Side-chain edits to a nanobody against a helical patch of ClpB

This site on the gammaproteobacterial Clp protease ClpB posed a mixed chemical problem: a binder had to cover exposed leucines on a helix while accommodating the charged and polar side chains around them. The binder was a nanobody. All structures and effects described here came from computation on modelled interfaces, and none was measured in an experiment.

Target sequence, possibly a single domain of the protein: MAGPVVDLDVSDLEPPEPLLRTLAALKQLPEGHYLRMIHRMKPHLLYEHLPDLGFLADTREGRDGRCEVYLWREGDAAAAQAASQASAGLPPWRE

Starting nanobody: QVQLVESGGGLVQPGRSLRLSCAASGYTLSNDFVAWYRQAPGKQRELVASILPRGSTIYADSVKGRFTISRDNGKNTVYLQMNSLKPEDTAVYYCNVVDKDYWGQGTQVTVSS

The predicted pose of the binder on its target:
Amino acid sequence: MAGPVVDLDVSDLEPPEPLLRTLAALKQLPEGHYLRMIHRMKPHLLYEHLPDLGFLADTREGRDGRCEVYLWREGDAAAAQAASQASAGLPPWRE
Amino acid sequence: QVQLVESGGGLVQPGRSLRLSCAASGYTLSNDFVAWYRQAPGKQRELVASILPRGSTIYADSVKGRFTISRDNGKNTVYLQMNSLKPEDTAVYYCNVVDKDYWGQGTQVTVSS
């Protein structure tokens, strides 16, 4: 069941390395794909970079309590649909 | 062939400054994530600073306000200006092109009385 997901688990990295790794992965993200980024907490600084880079995000609470951030290129309808389907069973991340 | 060459390291007293350079050959740095990492004896390598393709910068909390990363595209070189150096900054500093996993050989920085 391979989907259009690129997985990135940064939950074991110390700041600011999660931010750097996520931004680098977004640069390489193929059309039609979304990034699923797993982190210990909400990556607040990431969201400040997303508009200028042309990415959208959907931040969810994973079943193990970790933060799952679904990221895709603005205007990539296939990626947006795939990300929405993948995240649909998860609640929004709480502050 | 791709080479990253760090320079500018040395022995300095606390409170002084150093400027590190990372010059690339065989590769153009202007559209990549370029980072400085450091590794002290017996410790894991840690991210110090990065400069993004459009010029935004990322810093470790331990160096914010003291270190500045910059890029000169005309010289295909990335710099790390290190001010107010502390003994805790003692390490080998490595230049890295994040997307390509290209690494330099490292340059030693020693901050000691």

Numbering is sequential along each chain and follows no antibody scheme. In the starting model, nanobody Phe33, Leu47, Ser50, Ile58 and Val98 surrounded target Leu20. Nanobody Tyr37 hydrogen-bonded to target Glu17, and nanobody Asp99 formed a salt bridge with target Lys27. Each variant was made from the best design so far, called the template, and compared with it.

The CDR1 edit p.Phe33Leu ranked far lower than the starting template. The phenyl ring had rested against target Leu20, Leu23, Ala24 and Lys27, and with leucine the nanobody could not be placed reliably. The smaller side chain probably covered this stretch of helix less well.

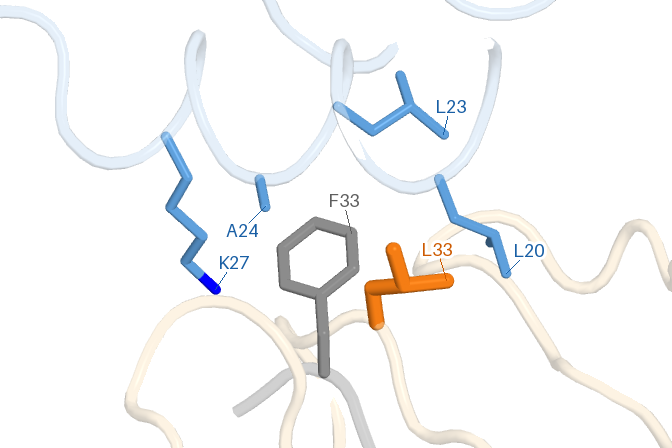
The p.Phe33Leu edit, with the old side chain in gray, the new in orange, and target Leu20, Leu23, Ala24 and Lys27 in blue. These views use one predicted model apiece and draw its polar contacts as dashes; the text goes by what most predictions agree on, which may be fewer bonds.

In CDR2, p.Ile58Phe was computed to be strongly unfavorable. Isoleucine had fitted against target Pro16, Leu19 and Leu20, whereas phenylalanine gave no dependable binding geometry. Both are hydrophobic, so size or shape was the likely difficulty.

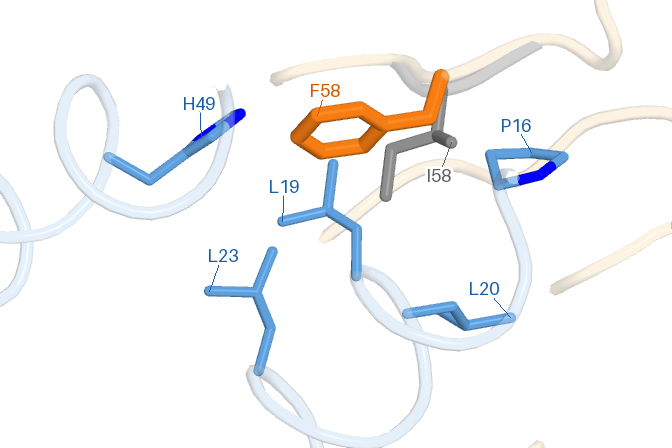
The p.Ile58Phe variant overlaid on the earlier pose, near target Pro16, Leu19 and Leu20.

With p.Asp32Thr in CDR1, computed binding went down sharply. Aspartate had only grazed target Lys27, yet the variant had no well-defined pose. So light a contact did not explain the result, although a negative charge near the lysine may have mattered.

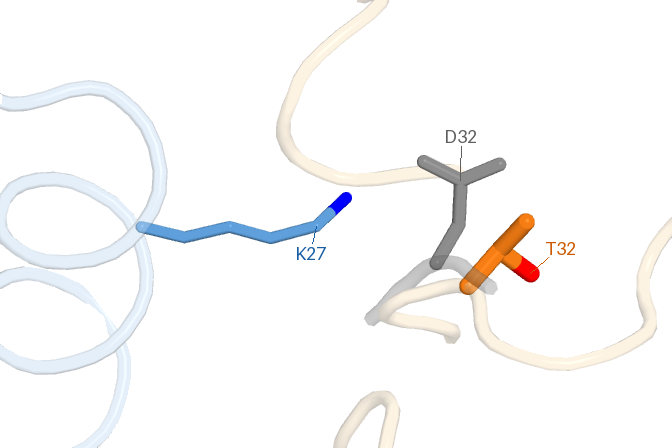
The p.Asp32Thr variant superimposed on the earlier pose, beside target Lys27.

The CDR2 edit p.Pro53Ile came out ahead in the prediction and entered the template. Isoleucine lay against target Lys27, as proline had. Elsewhere, nanobody Asp99 gained contact with target Gln28, while nanobody Asn31 lost its backbone hydrogen bond to Lys27. This exchange suggested a small repositioning but gave no clear cause for the gain.

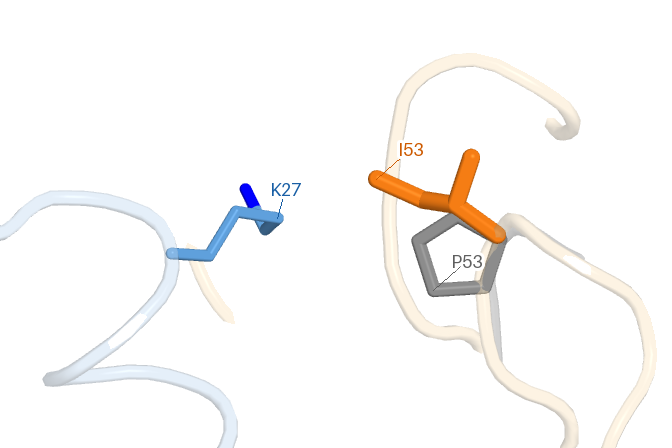
The p.Pro53Ile edit next to target Lys27.

On this template, p.Phe33Met ranked far lower. The ring's contacts with target Leu20, Leu23, Ala24 and Lys27 gave way to an uncertain placement. Methionine is nonpolar but flexible, and apparently could not stand in for a rigid, flat surface.

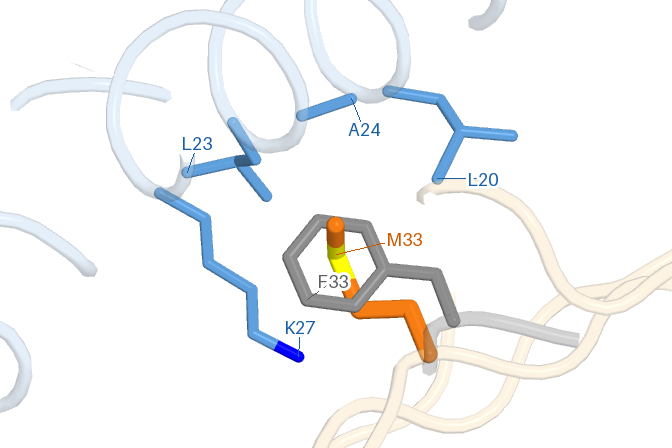
The p.Phe33Met edit among target Leu20, Leu23, Ala24 and Lys27.

Computed binding went up with p.Arg54Pro in CDR2, and the edit was kept. Arginine had hydrogen-bonded to the backbone of target Asp52. Proline made no persistent contact, and nanobody Ile53 also lost its packing against target Lys27. The contacts did not account for the gain, though proline may have restricted the loop to a useful shape.

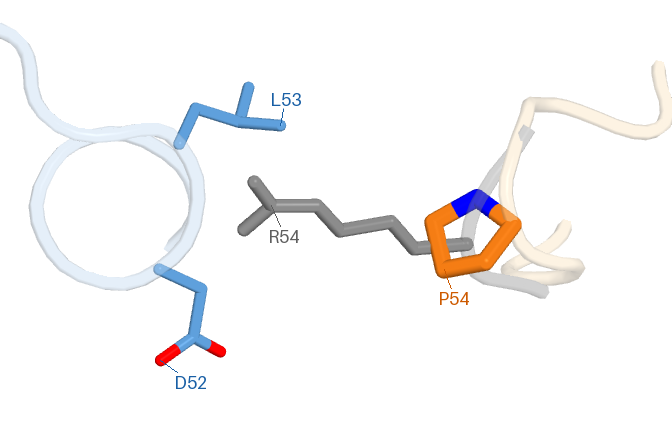
The p.Arg54Pro edit with target Asp52 and Leu53.

Nearby, p.Leu52Phe came out far behind in the prediction. Leucine had only brushed target Leu20 and Leu23, while phenylalanine packed against target Leu23 and Leu53. Nanobody Ile53 also reached target Leu53, and nanobody Asn31 regained its backbone bond. The added contacts did not explain the loss, which might have reflected strain from the larger ring.

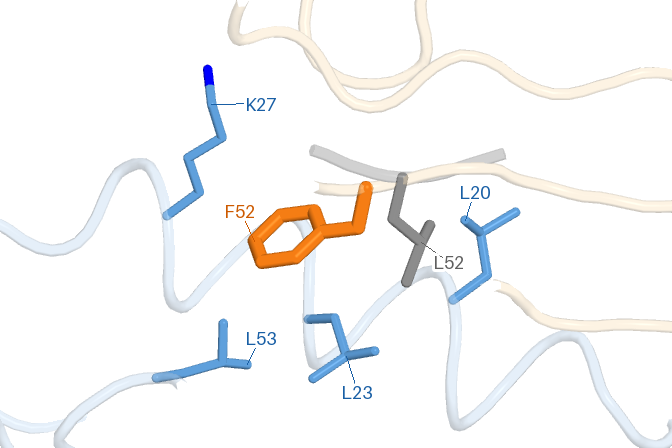
The p.Leu52Phe edit near target Leu20, Leu23, Lys27 and Leu53.

The CDR3 edit p.Asp99Ser was computed to be highly unfavorable. Aspartate had formed a salt bridge with target Lys27 and both touched and hydrogen-bonded to target Gln28. No reliable complex emerged with serine, plausibly because it lacks the charge and reach for those interactions.

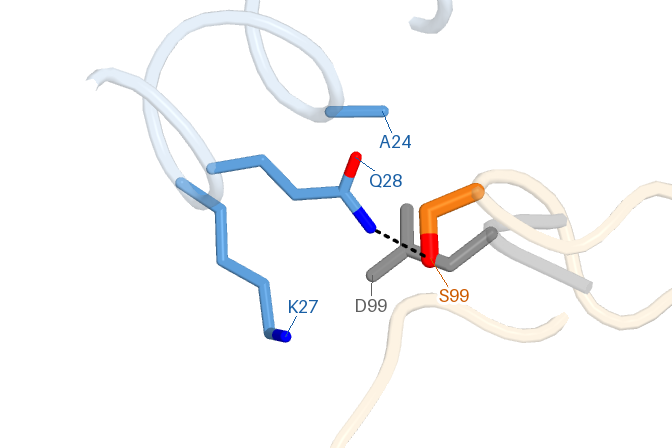
The p.Asp99Ser edit beside target Ala24, Lys27 and Gln28.

The p.Phe33Glu variant ranked far below the template. Phenylalanine had been covering target Leu23, Ala24 and Lys27, and glutamate left the pose unresolved. The cost of burying a carboxylate on nonpolar surface probably outweighed any attraction to the lysine.

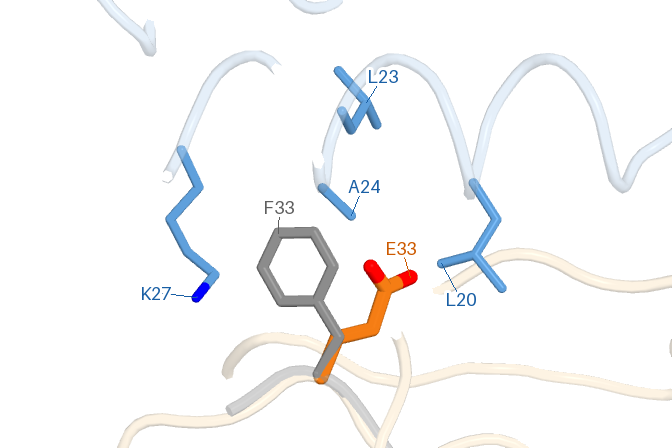
The p.Phe33Glu variant laid over the earlier pose, with target Leu23, Ala24 and Lys27.

At the same position, p.Phe33Ile sent computed binding steeply down. Isoleucine kept contact with target Leu23 but not Ala24 or Lys27. Although contacts appeared elsewhere, nanobody Ile58 lost target Leu20 and nanobody Asp99 lost its hydrogen bond to target Gln28. The ring seemed to help seat the wider interface.

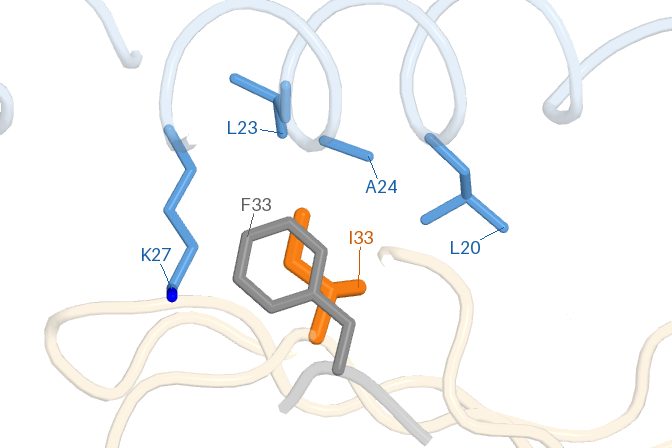
The p.Phe33Ile edit facing target Leu20, Leu23, Ala24 and Lys27.

In CDR3, p.Val98Phe fell far behind in the prediction. Either side chain touched target Leu20, but with phenylalanine the nanobody lost the Tyr37 hydrogen bond to target Glu17, the Phe33 contact with target Ala24 and the Ser50 contact with Leu20. The extra bulk may have shifted the nanobody, and gains at its Asn31 and Leu52 did not compensate.

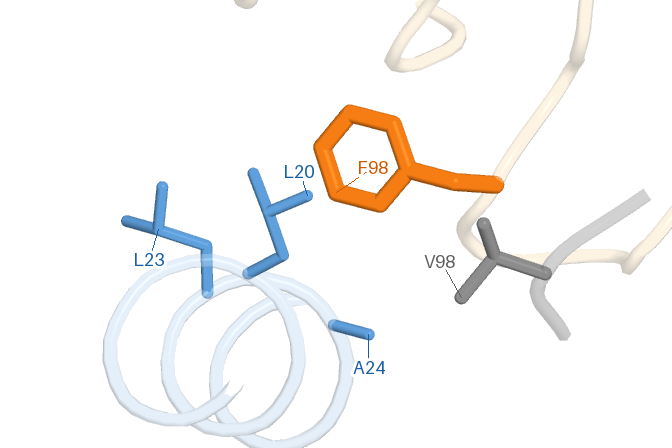
The p.Val98Phe edit with target Leu20, Leu23 and Ala24.

The p.Ile58Val variant ranked lower than the template. Valine still met target Pro16 and Leu19 but no longer reached Leu20, while nanobody Asn31 recovered its backbone bond. Isoleucine's additional carbon appeared to complete the hydrophobic fit.

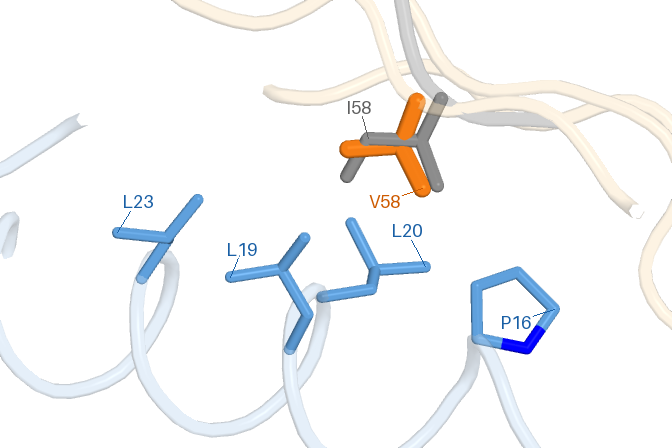
The p.Ile58Val edit beside target Pro16, Leu19 and Leu20.

Computed binding dropped greatly with p.Ile58Glu. In place of isoleucine's packing against target Pro16, Leu19 and Leu20, there was no trustworthy pose. A charged group was presumably a poor match for this nonpolar patch.

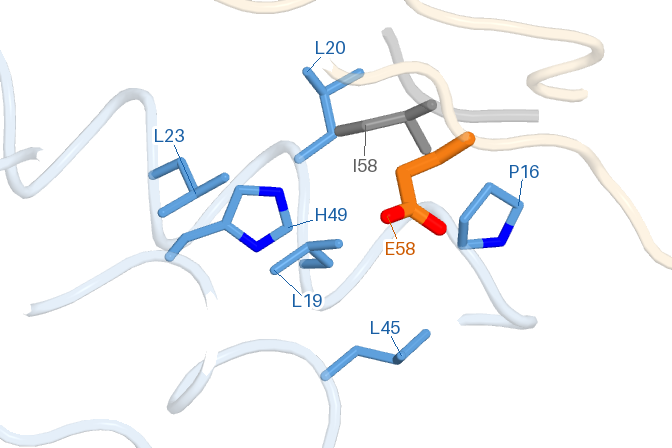
The p.Ile58Glu variant overlaid on the earlier pose, near target Pro16, Leu19, Leu20 and His49.

The CDR3 edit p.Asp99Glu was computed to be favorable and was carried forward. Glutamate retained the salt bridge to target Lys27 and the packing against target Gln28, though not the hydrogen bond to Gln28. Nanobody Asn31 regained its backbone bond to Lys27. The extra methylene may have allowed the charges to pair in a more relaxed geometry.

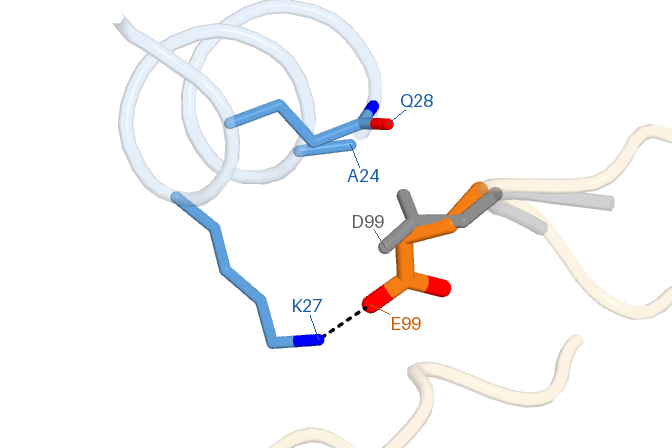
The p.Asp99Glu edit alongside target Ala24, Lys27 and Gln28.

Applied to the updated template, p.Phe33Leu ranked far lower. Leucine touched target Leu20, Leu23 and Ala24 but lacked the ring's contact with Lys27. A salt bridge that nanobody Asp32 had by then formed with Lys27 also disappeared, as did contacts from nanobody Leu47 and Ser50. New CDR2 contacts did not make up the difference.

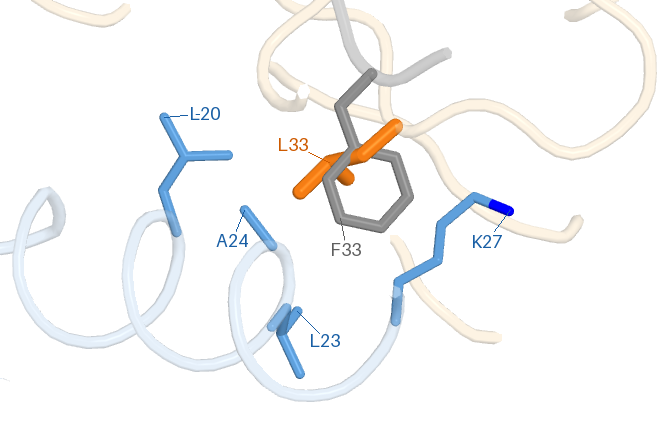
The p.Phe33Leu edit with target Leu20, Leu23, Ala24 and Lys27.

The CDR2 edit p.Ser50Phe came out a long way behind in the prediction. Serine had sat against target Leu20, and with phenylalanine no convincing arrangement was found. There was probably too little room for a ring.

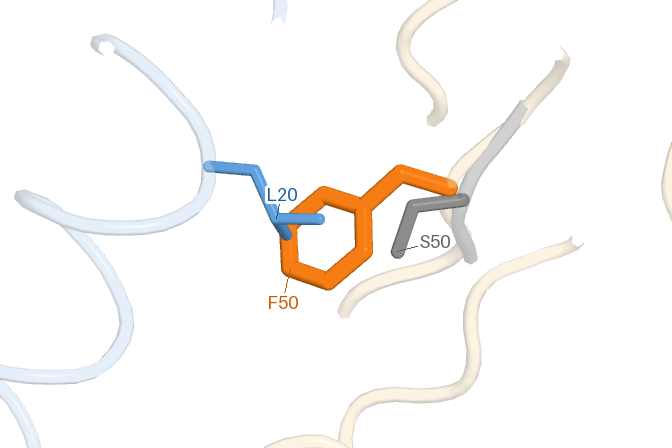
The p.Ser50Phe variant superimposed on the earlier pose, at target Leu20.

With p.Ser56Arg, also in CDR2, computed binding went up, and the variant became the template. Serine had made no lasting contact, whereas arginine lay against target His49 and hydrogen-bonded to it. Its length apparently extended the interface to a second helix without costing existing contacts.

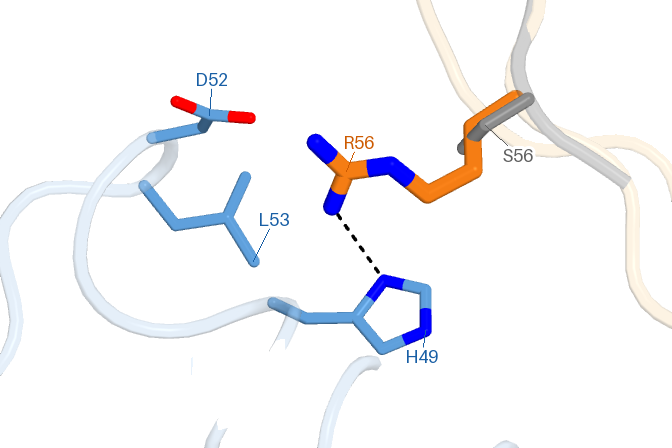
The p.Ser56Arg edit near target His49, Asp52 and Leu53.

In CDR1, p.Asp32Ala was computed to be very unfavorable. The aspartate's salt bridge with target Lys27 was reduced to a glancing touch. Together with the threonine result, this suggested that the position needed its negative charge.

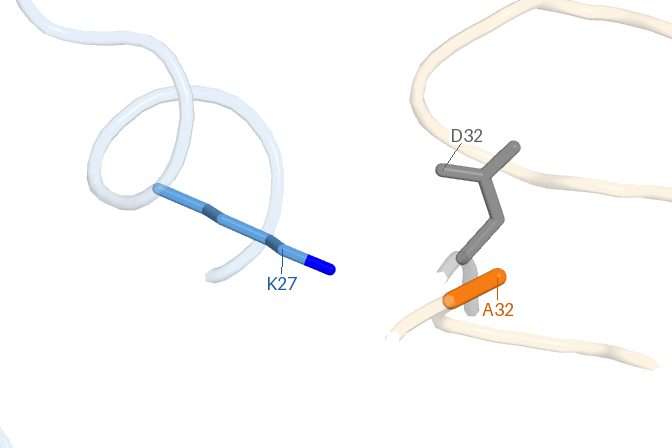
The p.Asp32Ala edit beside target Lys27.

On the template carrying Arg56, p.Phe33Leu ranked far lower. Leucine again met target Leu20, Leu23 and Ala24 but missed Lys27, and the nanobody lost its Asp32 salt bridge and contacts from Leu47 and Ser50. Added packing by nanobody Arg56 and Glu99 did not offset this, so the preference for phenylalanine held in every background tested.

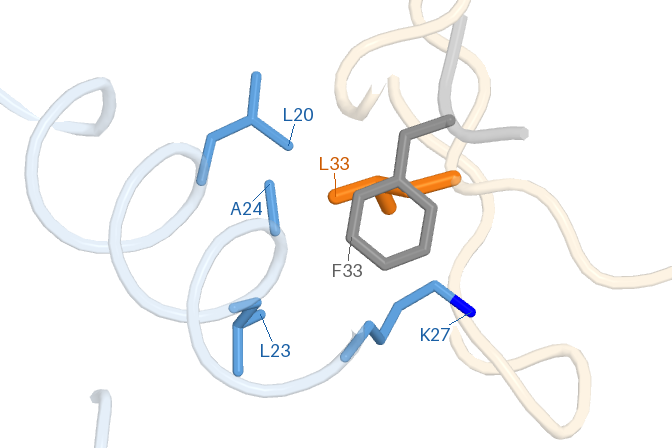
The p.Phe33Leu edit set against target Leu20, Leu23, Ala24 and Lys27.

The best design overall was p.Pro53Ile/p.Arg54Pro/p.Ser56Arg/p.Asp99Glu. It ranked far higher than the start, and its interface was predicted with confidence, with nanobody Ile53 once more against target Lys27.

Final nanobody: QVQLVESGGGLVQPGRSLRLSCAASGYTLSNDFVAWYRQAPGKQRELVASILIPGRTIYADSVKGRFTISRDNGKNTVYLQMNSLKPEDTAVYYCNVVEKDYWGQGTQVTVSS

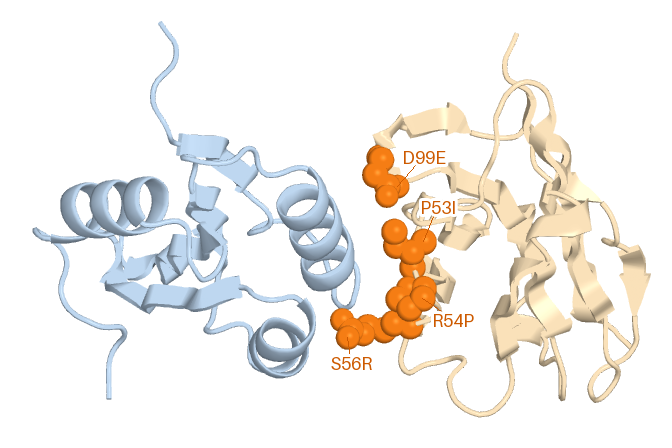
The whole final complex, with the target in pale blue, the nanobody in pale orange and the side chains that differ from the start as orange spheres.

The predictions favored a closely fitted, largely hydrophobic cover over target Pro16, Leu19, Leu20, Leu23 and Ala24. On the nanobody, this meant phenylalanine at 33, isoleucine at 58, and compact side chains at 50 and 98. Framework Tyr37 and Leu47 contacted the Glu17 end of the target helix but were never varied.

Around that core, the predictions favored acidic side chains at nanobody positions 32 and 99 to pair with target Lys27, with glutamate preferred at 99. They also favored arginine at 56 to reach target His49, and isoleucine at 53 and proline at 54 for less evident reasons. The changes to avoid were replacing the Phe33 ring, shortening Ile58, putting a negative charge at 33 or 58, removing either acid beside target Lys27, and introducing phenylalanine at 50, 52, 58 or 98.